Mutating an antibody Fv against an Ltp family lipoprotein

The target is an Ltp family lipoprotein from the Terrabacteria group, possibly a single domain of it.

Target sequence: MANLPTEYKSALNKAYAYSEKMAMSKMGLYNQLTSEYGEKFSPEAAQYAIDNVKADWNSNTLIKARKYQDSMSMSPEAIRDQLTSEYGEKFTQEEADYAIQNLN

Starting Fv, numbered sequentially along each chain: VH: QVQLVETGGGLVQPGGSLRLSCEASEINFKSYAMTWVRQAPGKGLEWVSLIGYDGKTYLSDSLKGRFTVSRDNSKNTMNLEMNSLRAGDTAVYYCARLGFPSPDGKTVWGQGTTVTVSS VL: AIQLTQSPSSLSASVGDRVTITCQATHDDSDPANWYQQKPGKAPKLLIYDAFKLVTGVPSRFSGSGFGTTFTFTISSLQPEDIATYFCHQTQSGADIFGPGTKVEIK

A model of the two together, with the target as the first chain:
């Protein structure tokens, strides 16, 4: 445990920062950590990070849904599309269902 | 797959009126807010108005009383009615969706239409 | 209402240089900045949203950072095709605001 590669520790620190500050999805976080357009961590380090970050993915989904509703004046249908799109937030369908059901 | 095309620009006298249109080629136009942004020659971007999916309108404070935004979801169009035009309204007017990439990964800005207010 | 400032207002750099642009908001209402590129005669193009997220297909030399009231935009190695004006932007409930822009040129 204490002898984790530095890359793994760095990836986990970034995972907490993105999850806490940006309400990211699990897949969005993995992609940001591994992407040549993002943090460029190895797949192994990124997988370790998403397995060990303590995040509430449903809560993150709802936070994003509320932002799209309140700040960008989108319908629930458009919000669902943005939440699940590979070009958008990359939440799961189940997470999007949770978020839409809990919108005001 | 989102494409936005602005029309209706042209030369107009001070005090005159113009109506701009933005046509979207997107099945799901009705679900999104649409935005007008303008840019005077050599200047930065200035937000003009937004119309929500539900038809609620928001307008820059400096333009209240002169401009009105509307949408017709049956035609996939957003419109900007501009009245009491002044030289300071001379700009390229863009329609856009701001702040996030489209779900299909396409850019969501039109090419702009030019309004010139001149005696 | 929130106002955005950008610094510098313009810059001139050589190909390969690192370029950094700063955006400052007058208030922290938890809205991350977005970054648009506008090349001469063209409509703006979104490069970065939610302060950090690179739009799919945008080159990796572009990056963003920051939260609260201060956001930065970086080009790690300036290329000739990066000549443009760069705008920061925030989406507000029922309103949007742009920074004044930063014009980037090649020496």
């Amino acid at each position: 445990m204490a002898n984790l590669p530095t890359e793994y520790k760095s990836a986990l620190n970034k995972a907490y920062a993105y999850s806490e500050k940006m309400a990211m999805s699990k897949m969005g976080l993995y992609n940001q950590l591994t992407s040549e357009y993002g943090e460029k961590f190895s797949p192994e380090a990124a997988q370790y990070a998403i397995d060990n970050v303590k995040a509430d993915w449903n809560s993150n989904t709802l936070i994003k849904a509320r932002k799209y509703q309140d700040s960008m004046s989108m319908s629930p249908e458009a919000i669902r599309d943005q939440l699940t799109s590979e070009y958008g937030e990359k939440f799961t369908q189940e997470e999007a269902d949770y978020a839409i059901q809990n919108l005001n | 797959q989102v494409q936005l095309v602005e029309t209706g620009g042209g030369l107009v006298q001070p005090g005159g009126s113009l109506r701009l249109s933005c046509e979207a080629s997107e099945i799901n136009f009705k679900s999104y807010a649409m935005t007008w942004v303008r840019q005077a020659p050599g200047k930065g971007l200035e937000w003009v108005s937004l119309i929500g999916y539900d038809g609620k309108t928001y307008l820059s404070d400096s333009l209240k009383g002169r401009f009105t935004v509307s949408r017709d979801n049956s035609k996939n169009t957003m419109n900007l009615e501009m009245n009491s035009l002044r030289a300071g309204d001379t700009a390229v007017y863009y329609c856009a969706r701001l702040g996030f990439p489209s779900p299909d990964g396409k850019t969501v800005w039109g090419q702009g239409t030019t309004v010139t207010v001149s005696s | 209402a929130i106002q955005l400032t950008q610094s510098p207002s313009s810059l001139s750099a050589s190909v390969g240089d690192r370029v950094t642009i700063t955006c400052q908001a007058t208030h922290d209402d938890s809205d991350p900045a977005n970054w648009y590129q506008q090349k001469p005669g063209k409509a703006p193009k979104l490069l970065i949203y939610d302060a950090f997220k690179l739009v799919t297909g945008v080159p990796s030399r572009f990056s963003g950072s920051g939260f609260g009231t201060t956001f930065t935009f970086t080009i790690s190695s300036l290329q000739p095709e990066d000549i443009a004006t760069y705008f920061c932007h925030q989406t507000q409930s029922g309103a949007d605001i742009f920074g004044p822009g930063t014009k980037v040129e090649i020496k």

All structures and outcomes here are computed predictions, not laboratory measurements.

The first trial combines light D50H and light S93A. D50, in CDR-L2, forms salt bridges with target K64 and K67, though it also lies near the like-charged E89. S93 only grazes target D70 and S71. The pair ranks worse than the starting design and is dropped. No reliable pose emerges, so the new contacts are unknown. Removing an acid from between the lysines is a plausible cause, but the mutations are not separated.

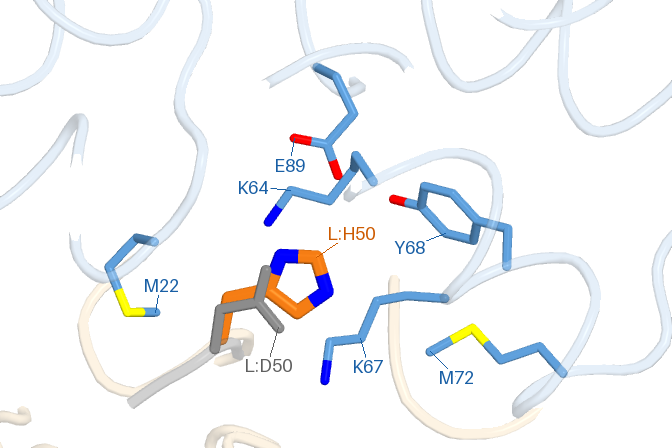
Light D50H among target M22, K64, K67, Y68, M72 and E89, with the old side chain gray, the new one orange and target residues blue. Each close-up shows one of several predicted models, with close polar atoms joined by dashes; the text counts only contacts that most of the models share.

The next trial pairs heavy F100Y with light P32Y. F100, in CDR-H3, rests against target Y68, M72, M74 and Q82, while P32, in CDR-L1, touches M22. The modelled interface improves, and both mutations are carried forward. Heavy Y100 keeps the contacts with Y68 and the methionines, and heavy P103 now leans on Q82. Light Y32 still touches M22 and adds a hydrogen bond to the backbone of target K21. Keeping a ring in the hydrophobic patch while gaining a polar contact may explain the result, though neither tyrosine can be credited alone.

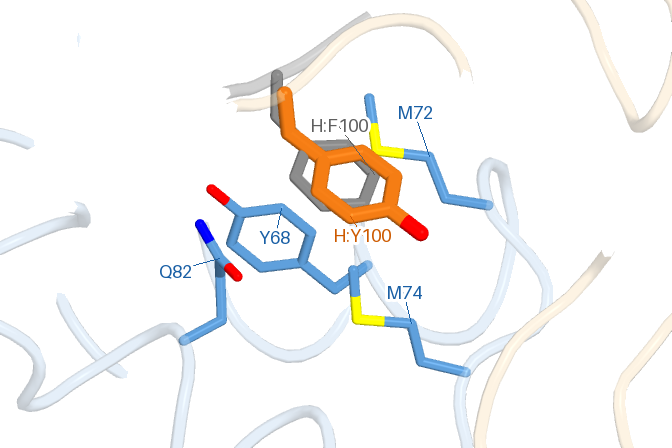
Heavy F100Y with target Y68, M72, M74 and Q82.

Light F52Q and light L54E come next, both in CDR-L2. F52 covers target Y18, M22, M24 and Q32, and L54 has no consistent partner. Together they are predicted to diminish binding, and neither is kept. Q52 reaches only Y18 and M22, while E54 hydrogen-bonds to target S35. That bond probably cannot repay the loss of nonpolar cover.

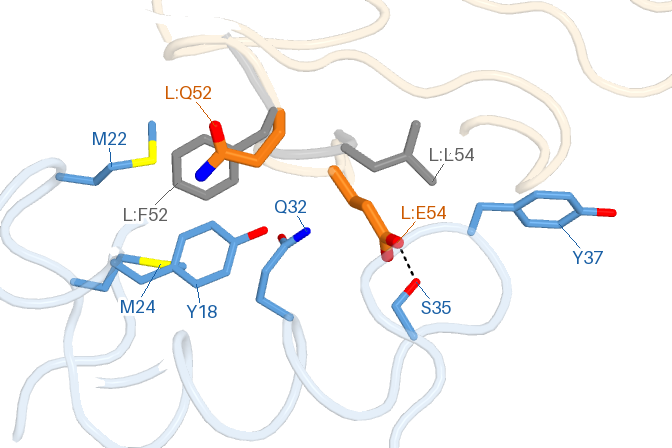
Light F52Q and L54E with target Y18, M22, M24, Q32, S35 and Y37.

Light F52I changes the same phenylalanine over target Y18, M22, M24 and Q32, this time alone. It ranks better and joins the best design so far. I52 touches Y18, M22 and Q32, and light framework residue S63 gains contact with target Y37. The patch evidently does not need a ring, and a compact, branched hydrophobic side chain may fit it more easily.

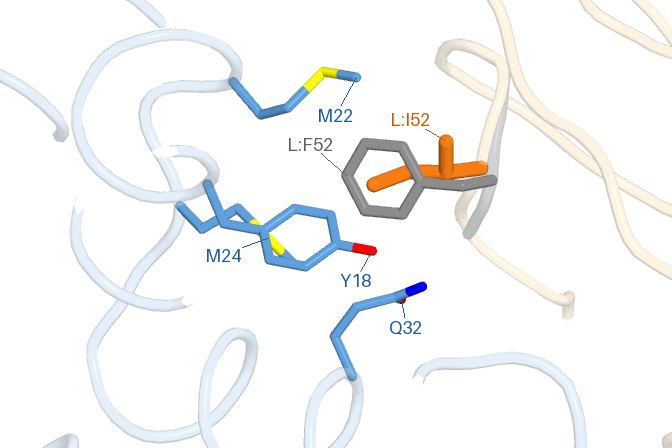
Light F52I with target Y18, M22, M24 and Q32.

Light G94A adds a methyl group to a CDR-L3 glycine that just brushes target S71. Predicted binding is essentially unchanged, so the glycine stays. A94 makes a backbone-to-backbone hydrogen bond with S71, and the contacts do not explain why this brings no benefit.

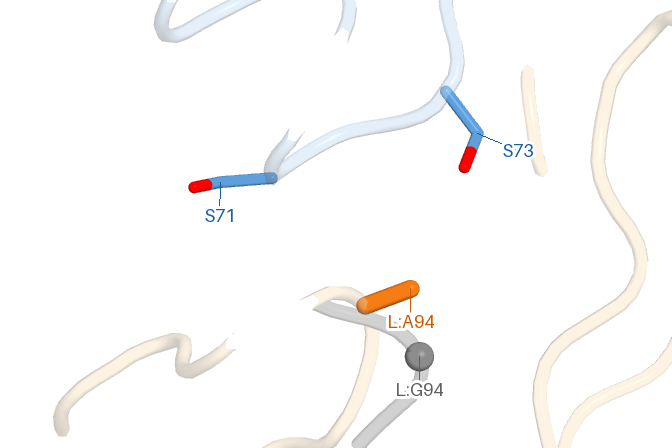
Light G94A with target S71 and S73.

Light S93E puts an acid in place of the neighboring serine, which lies at the fringe of target D70 and S71. The design ranks about the same, and the mutation is set aside. E93 only skims D70, probably too loosely for the like charges to matter.

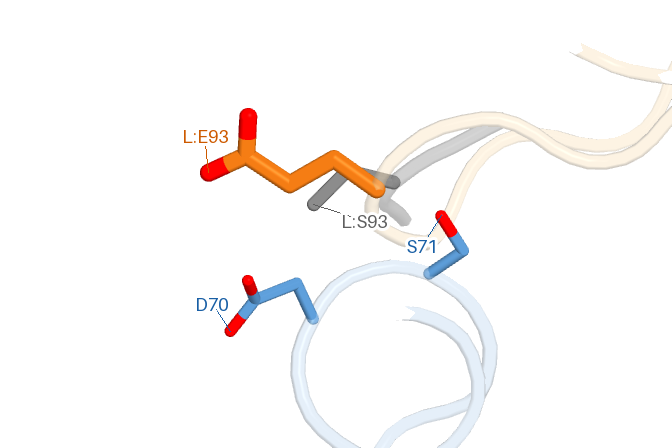
Light S93E with target D70 and S71.

Light T91N replaces a CDR-L3 threonine that sits against target S71. The modelled interface holds level, and T91 remains. N91 touches target M72 instead, apparently trading one modest contact for another.

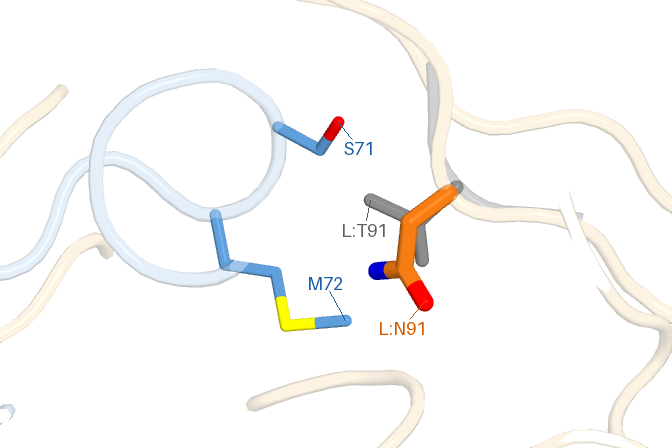
Light T91N with target S71 and M72.

Heavy A33G removes the methyl group of a CDR-H1 alanine in contact with target S73. The mutation is predicted to boost binding and is carried forward. G33 forms a backbone-to-backbone hydrogen bond with S73. Losing the side chain likely lets the two main chains approach closely enough to pair.

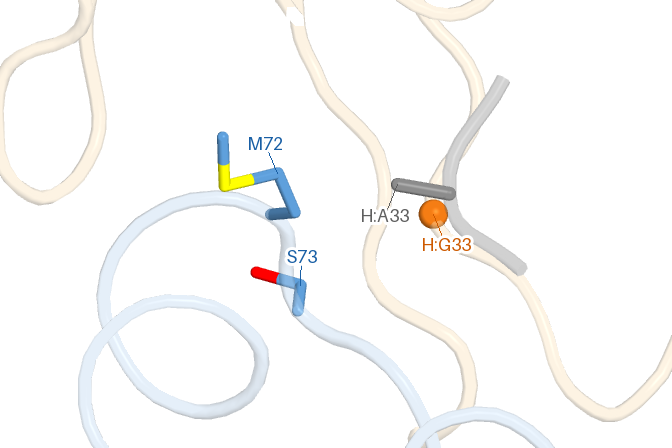
Heavy A33G with target M72 and S73.

Light Q92Y places a ring where the CDR-L3 glutamine makes only glancing contact with target S71. The ranking hardly moves, and the mutation is not kept. Y92 finds no lasting partner, so its extra surface seems to go unused.

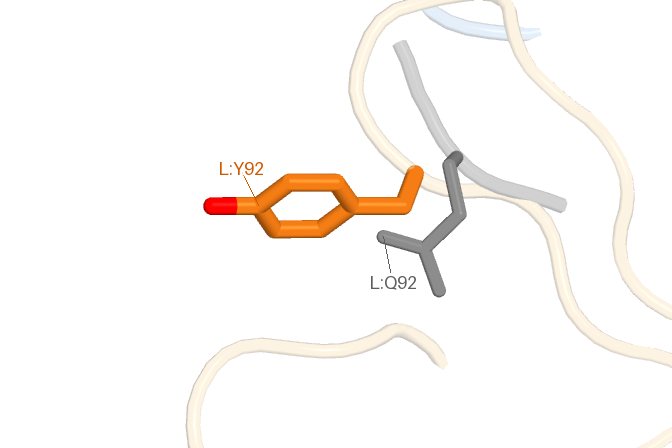
Light Q92Y, with no target residue close enough to be drawn.

The following trial combines light D31N, T91Y and Q92Y. D31, in CDR-L1, forms a salt bridge with target K67. T91 now only grazes K67, S71 and M72, and Q92 brushes S71. The modelled interface deteriorates, and the set is discarded. Y91 lies against S71 and hydrogen-bonds to the backbone of target D70, but neither N31 nor Y92 holds a steady contact. Since Q92Y alone makes little difference, the lost salt bridge is a likely cause, although D31N is not isolated.

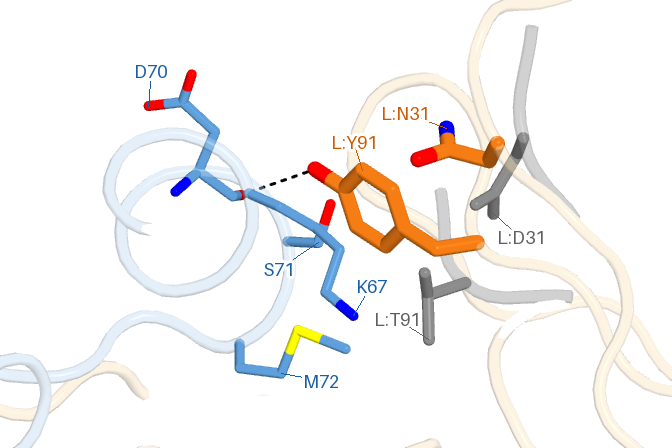
Light T91Y and D31N with target K67, D70, S71 and M72.

Heavy S31K is then tried with light D29I and light T91Y. Heavy S31, in CDR-H1, hydrogen-bonds to target S75 through both backbone and side chain. Light D29 has no regular partner, and T91 lightly touches target K67, S71 and M72. This combination ranks better and becomes the best design so far.

Heavy K31 keeps backbone hydrogen bonding to S75 and adds a salt bridge with target E77. Light Y91 settles against K67, S71 and M72, while I29 makes no steady contact. Elsewhere, heavy Y53 gains target P76, and light D31 touches M22 and pairs with K64. Light Y32 loses its hold on K21 and M22. The new charge pairs and fuller packing plausibly account for the gain, but no single mutation can claim it.

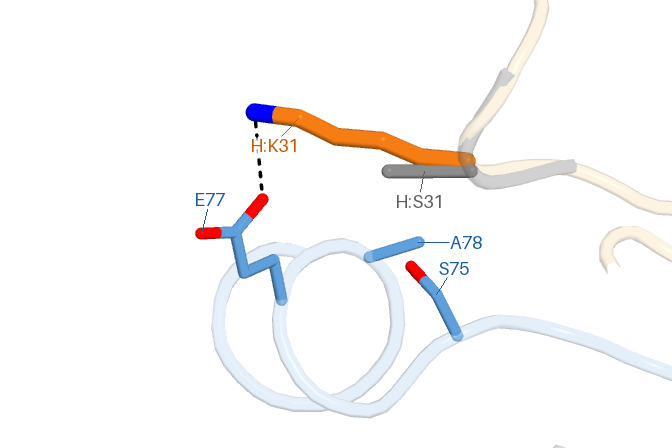
Heavy S31K with target S75, E77 and A78.

Light I52K and light Y91N are tried together. I52 spans target Y18, M22, M24 and Q32 in this design, and Y91 lies against K67, S71 and M72. Predicted binding diminishes sharply, and both are rejected. K52 retains only M22, and N91 scarcely reaches S71 and M72. Light L54 also loses contact with target Y37, which light S60 picks up. Thinning the packing at both sites, while putting a charge on a largely nonpolar patch, probably explains the large drop.

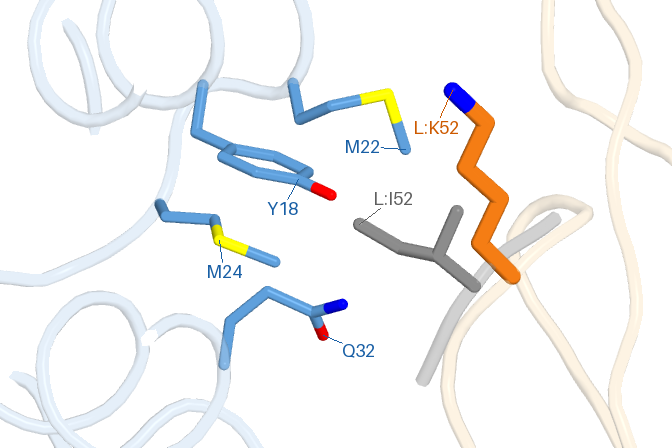
Light I52K with target Y18, M22, M24 and Q32.

Heavy Y100I swaps the CDR-H3 ring lying against target Y68, M72 and M74 for a branched aliphatic side chain. The design ranks worse, so the tyrosine stays. I100 touches the same residues plus Q82, while light Y49 loses a hydrogen bond to the backbone of target G88. The local contacts alone do not explain the decline. A broad, flat ring may suit the tyrosine and methionines better.

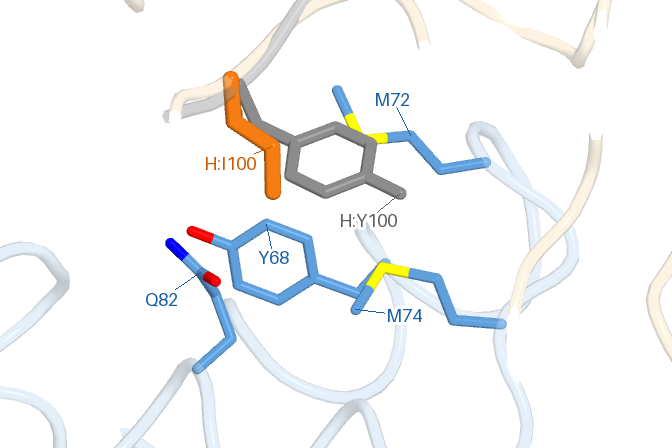
Heavy Y100I with target Y68, M72, M74 and Q82.

Heavy Y53D is paired with light Y32W. Y53, in CDR-H2, shares a backbone hydrogen bond with target S73 and lies along M74, S75 and P76. Light Y32 now rests against target K67. With these mutations the modelled interface deteriorates, and neither is retained. D53 keeps the backbone bond and touches M74 and S75, but loses P76. W32 still meets K67, and light S93 gains a hydrogen bond to the backbone of target D70. A short acid may cover this uncharged stretch poorly, though the bulkier tryptophan could also contribute.

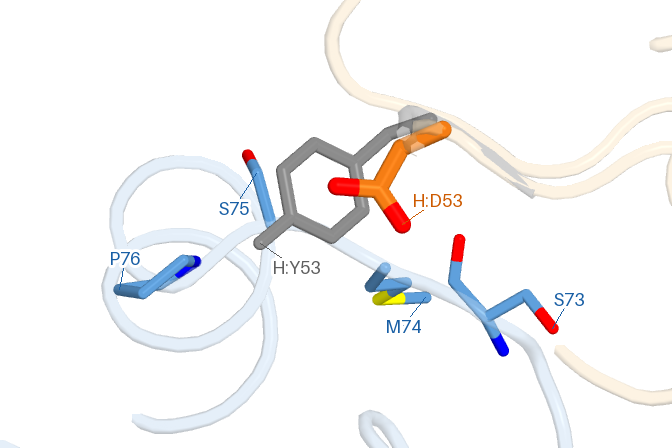
Heavy Y53D with target S73, M74, S75 and P76.

Heavy Y58N shortens a CDR-H2 residue that has only marginal contact with target S73. Predicted binding stays about level, and Y58 remains. N58 has no stable contact, and heavy Y53 slips off target P76. Position 58 appears peripheral.

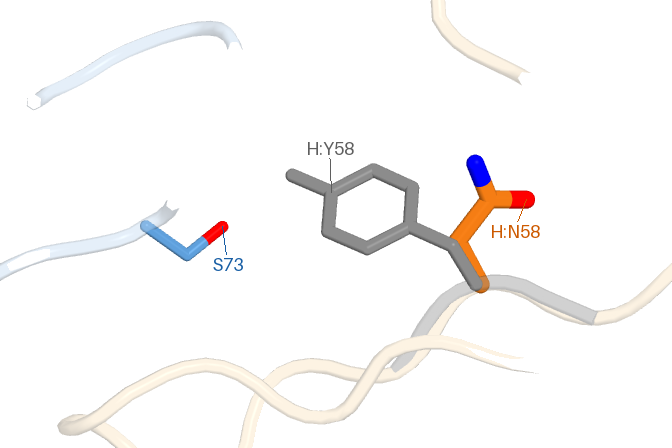
Heavy Y58N with target S73.

The best design overall is the one from the eleventh trial, carrying heavy S31K, A33G and F100Y with light D29I, P32Y, F52I and T91Y. It ranks far better than the start, and its interface is predicted with confidence.

Final sequence: VH: QVQLVETGGGLVQPGGSLRLSCEASEINFKKYGMTWVRQAPGKGLEWVSLIGYDGKTYLSDSLKGRFTVSRDNSKNTMNLEMNSLRAGDTAVYYCARLGYPSPDGKTVWGQGTTVTVSS VL: AIQLTQSPSSLSASVGDRVTITCQATHDISDYANWYQQKPGKAPKLLIYDAIKLVTGVPSRFSGSGFGTTFTFTISSLQPEDIATYFCHQYQSGADIFGPGTKVEIK

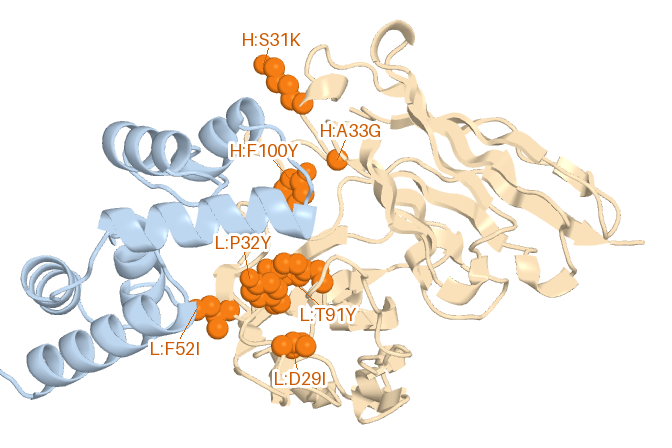
The whole final complex, with the target pale blue, the binder pale orange and side chains that differ from the start as orange spheres.

For the heavy chain, the predictions favor close backbone pairing with target S73 and S75 through positions 31, 33 and 53, with glycine at 33 making room. They favor an aromatic ring at 100 against target Y68, M72 and M74, beside prolines 101 and 103, whose backbones bond to Q82 and S85. Lysine at 31 facing target E77 and tyrosine at 53 reaching P76 also look suitable, though the evidence comes from combined mutations.

For the light chain, the clearest preference is a compact hydrophobic residue at 52, over target Y18, M22, M24 and Q32. Combined trials also support acids at 31 and 50 facing target K64 and K67, and a tyrosine at 91 against K67, S71 and M72. Light K53 pairs with target E89 in the model but is untested.

The predictions argue against neutralizing those light-chain acids, placing polar or charged residues at light 52, or giving up the rings at heavy 53 and 100. The single substitutions tried at light 92 to 94 and heavy 58 offer little either way.